Designing a Minibinder Against an Acyl-CoA Hydrolase

An arginine with a glutamate for a neighbor puts opposite charges side by side on this target, an acyl-CoA hydrolase from Eubacteriales. The site runs from there across strands to a helical patch, and a 72-residue binder lays two helices along it. Every structure and outcome here is computed, not measured.

Target sequence: MKKYYATHLVKSEDLNHHGTLFAARTASWFVESAFIAAACEHGDPSEIVCRNIHGMSFRTPVRNGSVVRFTSRVVHTGSTSLMVHVEVSDELTGQLAVDGYLTFVTVYKETGEKHPHGIVLDEPEDAHEVAEREGAQRLRAGL

Starting binder: MTKEEGQAIFEKYAKRYEKLRKKLRKLAREFQRAIRNGDSLEKRLRVLRKMAKVNNKMDKIVQKILEELMNN

In silico complex, binder last:
Amino acid sequence: MKKYYATHLVKSEDLNHHGTLFAARTASWFVESAFIAAACEHGDPSEIVCRNIHGMSFRTPVRNGSVVRFTSRVVHTGSTSLMVHVEVSDELTGQLAVDGYLTFVTVYKETGEKHPHGIVLDEPEDAHEVAEREGAQRLRAGL
Amino acid sequence: MTKEEGQAIFEKYAKRYEKLRKKLRKLAREFQRAIRNGDSLEKRLRVLRKMAKVNNKMDKIVQKILEELMNN
């Protein structure tokens, strides 16, 4: 699936002594990045509703002055659902700092009723994409 | 709008965004060198302020993409 990117400087205002503000800021950037991927693949962003944030796995600390890259793509499709995987990597080293999955549903704007989107996954690009899709399937299986 | 139209909105800004990303990446390398070399707080803050200006331009591009997606 096509990758979508966003890059952010982590500033001191994005952090506090408990890390709470950074977590909220990261979640905002996660949803924004994932929404762009879902909306561009579907073509009608007014129909895209976030159903679930399946958590964020914080793997390494992100400090003031770090530059992070958000990479997102659709990794699972149901009839009315899209699952997006988001990876947050250090721009300089490529080290994975945070990752997580989000589920969006396609709905009619006026009624909020779910409807099929018709999106089909293409051939996975590499072993990394295969692993992302397997992670998505494990999350779906646990529902 | 269609999938092609949604993807075209994203691609419309792609070259400008990539130029800014490369500039921010250069400044990030400069910032990391300043830390390793034990450069003064003043010098490190000057680099960080340059990074913040580039980042603000990149944030504006993301907001433009979102606005155009939502308005089409």

Each candidate is compared with the parent sequence, meaning the best design so far.

Q: What does F10Y do in the binder's first helix?

A: It is expected to help greatly. Phenylalanine rests against target Y4 and I36. Tyrosine keeps both contacts, adds target K2 and hydrogen-bonds to the backbone of target Y5. Its hydroxyl probably anchors a ring that otherwise relies on packing alone. Y10 enters the parent sequence.

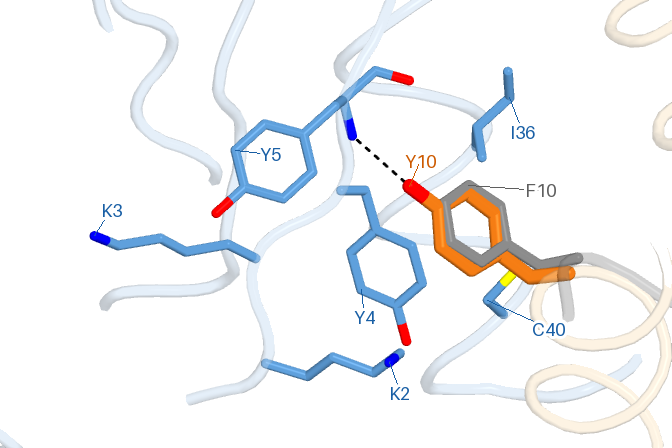
F10Y near target K2, Y4, Y5 and I36, with the old side chain gray, the new one orange and target residues blue. Each close-up shows one of several predicted models, with close polar atoms joined by dashes; the discussion ignores those that don't recur across predictions.

Q: How does L69I fare, near the end of the second helix?

A: The change is predicted to be deleterious. Leucine touches target C40, whereas isoleucine touches target P45 instead. Branching closer to the backbone may fit this spot less well. L69 stays.

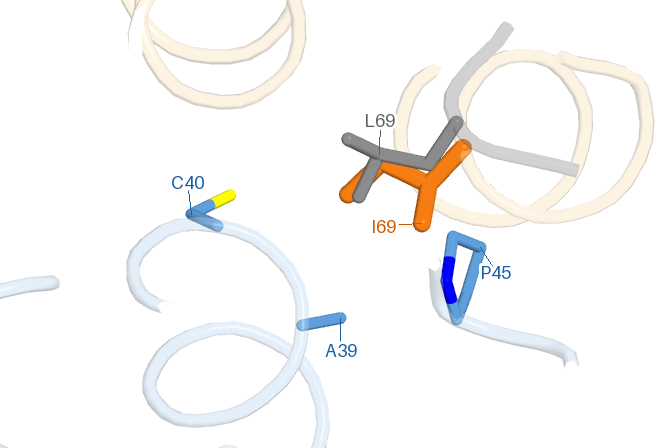
L69I beside target A39, C40 and P45.

Q: And a ring at that position, L69F?

A: This candidate is expected to hurt. Phenylalanine keeps target C40 and adds I36, A39 and P45. Binder Y10 also gains C40, while binder M70 loses P45. The contacts do not clearly explain the result, and touching more residues need not mean fitting better. Leucine is retained.

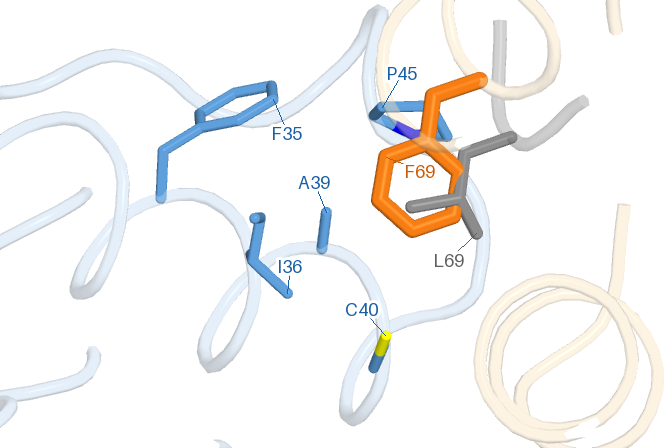
L69F among target I36, A39, C40 and P45.

Q: What comes of M1Y, in the binder's opening loop?

A: The prediction is that it hurts. Methionine lies against target G43 and P45, and tyrosine adds D44 to those. No lost contact accounts for the decline. The parent sequence keeps M1.

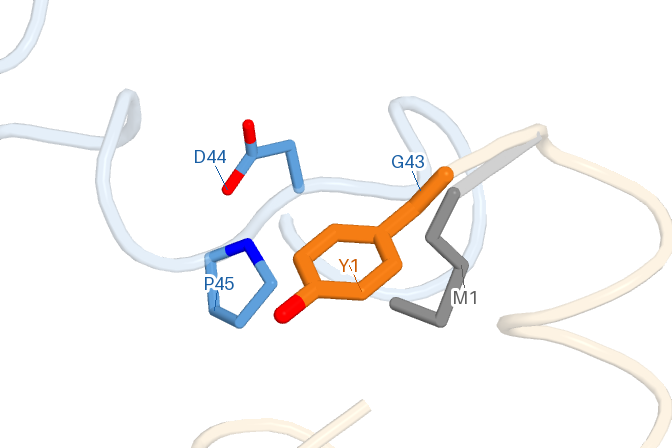
M1Y next to target G43, D44 and P45.

Q: What about R21H, midway along the first helix?

A: It is predicted to be beneficial. Arginine forms a salt bridge with target E91 but also brings its positive charge close to target R69. Histidine, shorter and mostly uncharged, touches both and hydrogen-bonds to target T7 and E91. Binder E18 gains a salt bridge with R69 and binder Q32 meets target L92, though binder R25 loses its hydrogen bond to the E91 backbone. Relief of repulsion plausibly contributes. H21 is carried forward.

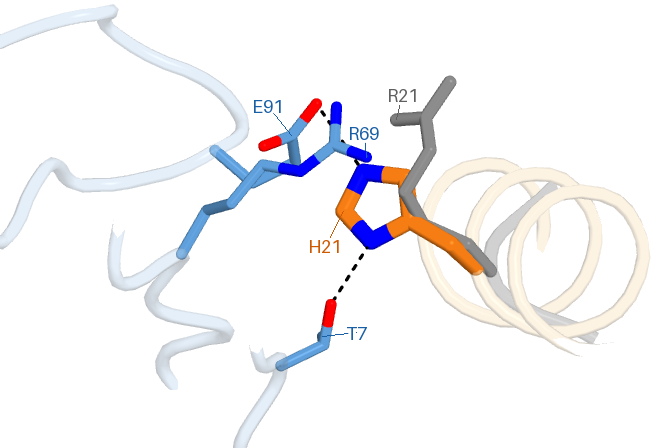
R21H with target T7, R69 and E91.

Q: How do T2Y and H21G perform together?

A: The pair is expected to hurt badly. In the opening loop, threonine only grazes target H42 and G43, while tyrosine settles against them. Glycine gives up all of histidine's steady contacts. Binder F31 gains target G65, but the binder also loses its Q7 hydrogen bond to target Y4, its E18 bridge to R69 and its Q32 contact with L92. Glycine, which also tends to destabilize helices, is the likelier cause, but neither change is tested alone. Both are dropped.

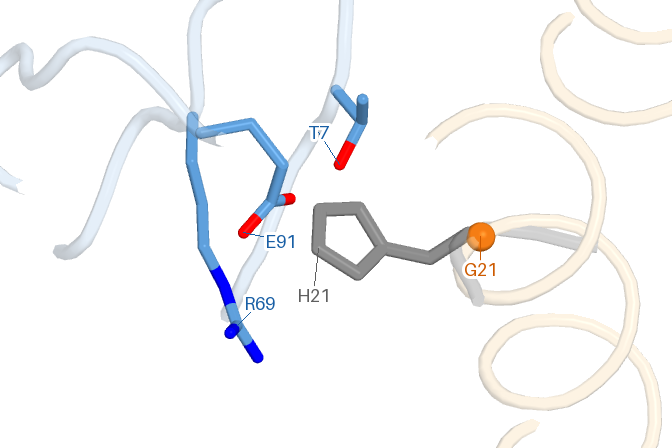
H21G facing target T7, R69 and E91.

Q: What happens with A28Q, farther along the first helix?

A: A deleterious effect is predicted. Alanine sits against target V67 and L92. Glutamine keeps both and adds a hydrogen bond to the backbone of target G65. That bond may not repay the cost of placing a long polar side chain between nonpolar neighbors. A28 remains.

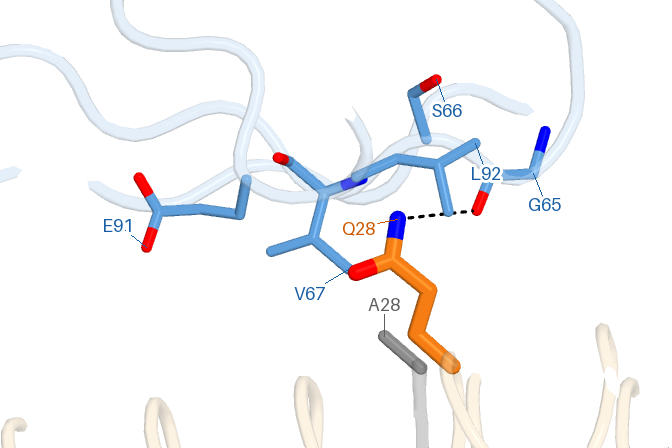
A28Q near target G65, V67 and L92.

Q: What does Y10F do to the present parent sequence?

A: It is predicted to be strongly deleterious. The ring still touches target K2, Y4 and I36 and adds C40, but the hydrogen bond to the Y5 backbone disappears. Elsewhere, binder H21 gains a hydrogen bond to target R69, binder M70 gains target F35, and binder Q32 loses target L92. Swaps in both directions now point to the hydroxyl, and Y10 stays.

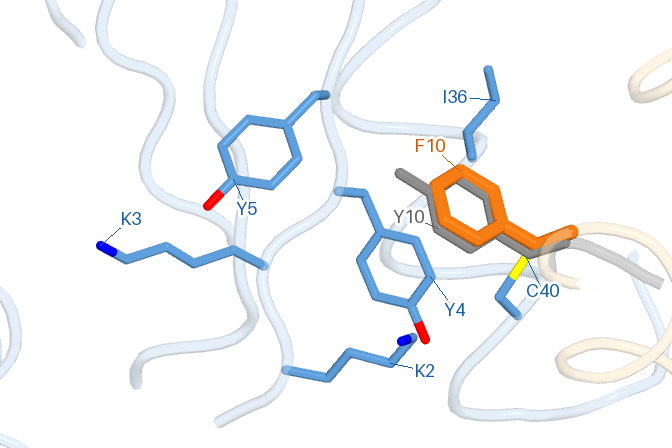
Y10F beside target K2, Y4, Y5, I36 and C40.

Q: How does N55Q, in the second helix, compare?

A: This change is expected to help. Asparagine touches target L9 and hydrogen-bonds to its backbone. Glutamine, one carbon longer, bonds to the backbone of both T7 and L9 and also lies against target H8. The extra reach seems to let its amide pair more fully with the strand. Q55 joins the parent sequence.

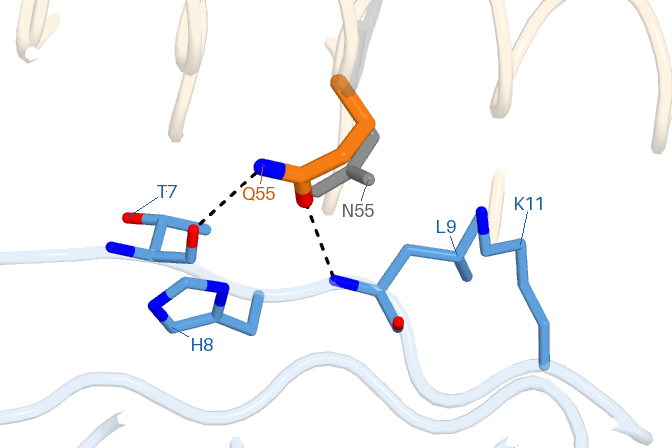
N55Q along target T7, H8 and L9.

Q: What about M51Y, one turn earlier?

A: The predicted effect is severely deleterious. Methionine leans on target L9, but with tyrosine the computation finds no reliable placement for the binder, so there are no new contacts to read. A rigid ring may be too bulky where a flexible chain fits. M51 is kept.

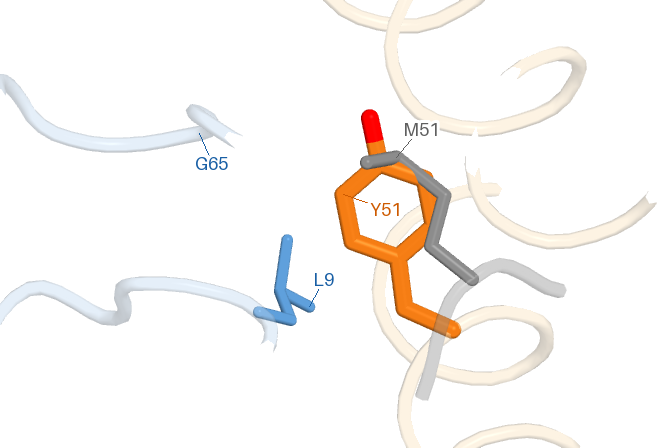
M51Y with target L9 and G65.

Q: What follows from Q55L?

A: It is expected to hurt a great deal. Glutamine makes two backbone hydrogen bonds, to target T7 and L9, and the leucine side chain can make neither. The modelled binding arrangement becomes too uncertain to interpret. Asparagine and glutamine both offer an amide, which is probably what this strand needs. Q55 stays.

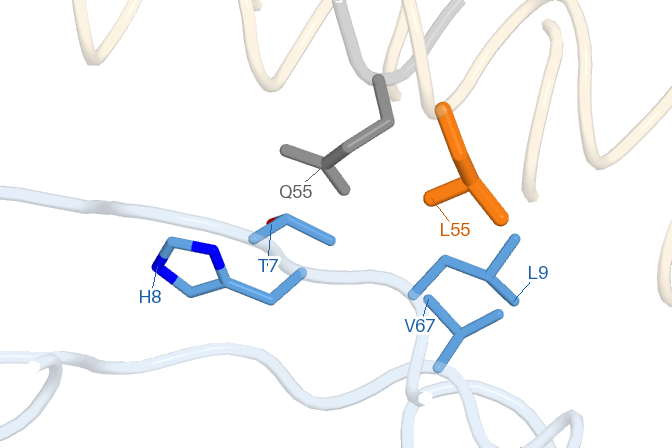
Q55L near target T7, H8 and L9.

Q: Where does M58L, also in the second helix, leave the design?

A: It is predicted to be neutral. Methionine and leucine each touch target T7, suggesting that either medium-sized nonpolar side chain serves. The parent sequence is unchanged.

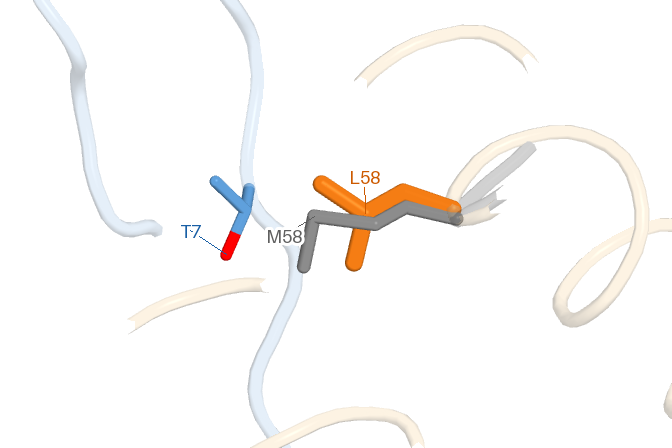
M58L beside target T7.

Q: What does L24V do in the first helix?

A: Little difference is expected. Valine is smaller than leucine but still reaches target V67, so the same nonpolar contact survives. L24 is retained.

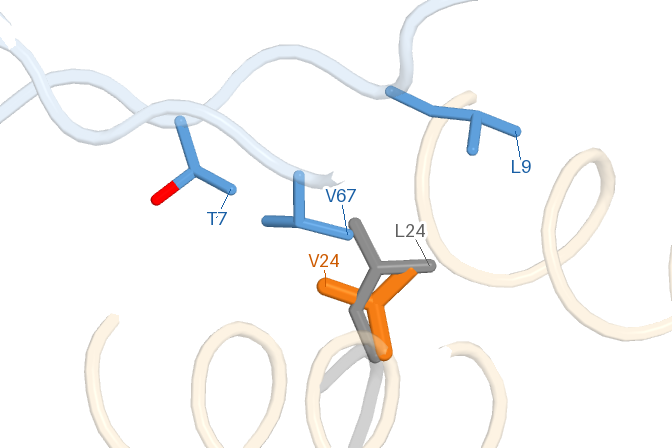
L24V with target T7, L9 and V67.

Q: And L24M at the same position?

A: The prediction is neutral. Methionine also meets target V67. Binder H21 gains a hydrogen bond to target R69, while binder Y17 loses its packing with target T7 and binder L69 loses target C40. This position appears to tolerate several nonpolar shapes, and leucine stays.

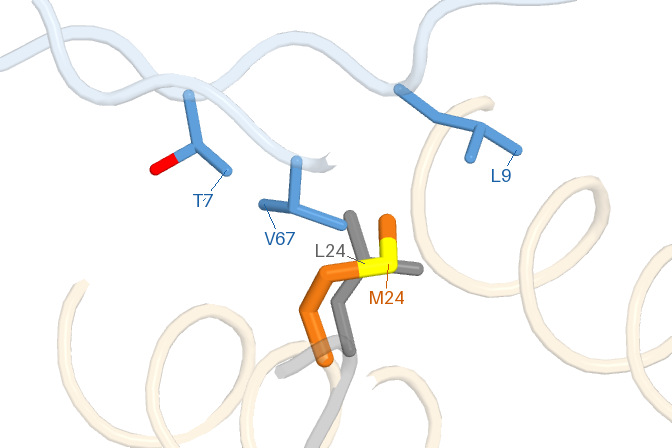
L24M with target T7, L9 and V67.

Q: How do L48F and M70F fare together, both in the second helix?

A: The combination is predicted to be beneficial. In the parent sequence, L48 has no lasting contact with the target, whereas F48 reaches target L9 and K11. M70 touches target P45, and F70 adds target F35, though binder Y10 loses target C40. The rings may cover more nonpolar surface at both ends of the helix, but their separate contributions are unknown. Both are carried forward.

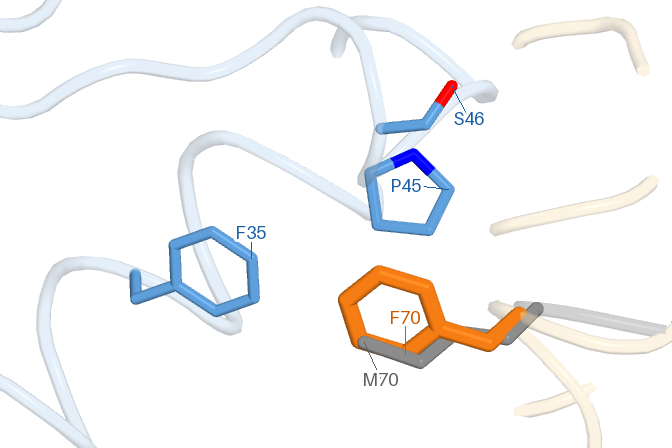
M70F near target F35, P45 and S46.

Q: What is the effect of V62T, in the same helix?

A: It is expected to make no real difference. Valine only brushes target E32 and I36, and the similarly shaped threonine does the same, with no new hydrogen bond to the target. V62 remains.

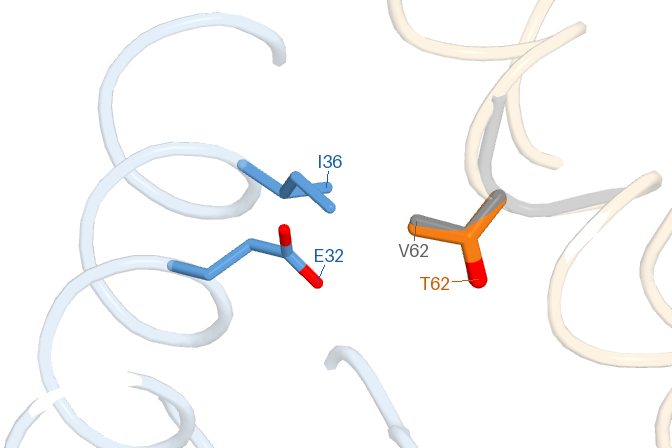
V62T near target E32 and I36.

The best design carries F10Y, R21H, L48F, N55Q and M70F. It is predicted to be far better than the start, and its interface is modelled with confidence.

Final binder: MTKEEGQAIYEKYAKRYEKLHKKLRKLAREFQRAIRNGDSLEKRLRVFRKMAKVQNKMDKIVQKILEELFNN

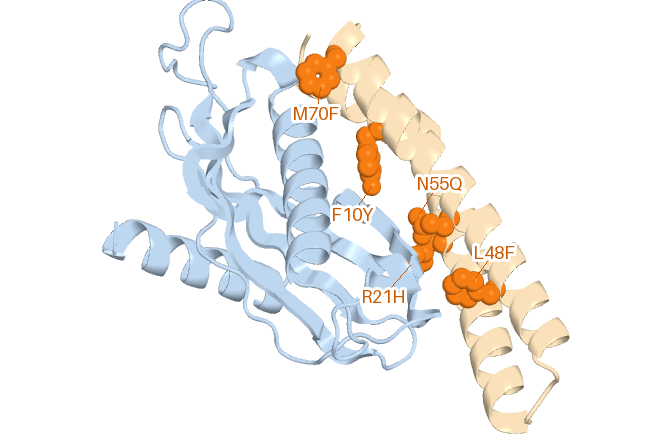
The whole final complex, with the target pale blue, the binder pale orange and side chains that differ from the start as orange spheres.

What, then, does this target want? The predictions favor side chains that hydrogen-bond to its exposed strand backbone: tyrosine at binder position 10 for target Y5, and glutamine at 55 for target T7 and L9. Binder Y17 also bonds to this strand, though it is never varied. Beside target R69 and E91, they favor histidine at 21 over arginine, flanked by salt bridges from binder E18 and R25.

Around that polar core, the predictions favor nonpolar side chains of suitable size: alanine at binder position 28, methionine at 51, leucine at 69 and, as a pair, phenylalanines at 48 and 70. Positions 24, 58 and 62 tolerate the conservative changes tried. They disfavor removing the hydroxyl at 10 or the amide at 55, placing tyrosine at 1 or 51, and probably glycine at 21. Extra contacts alone, as with glutamine at 28 or phenylalanine at 69, do not ensure better predicted binding.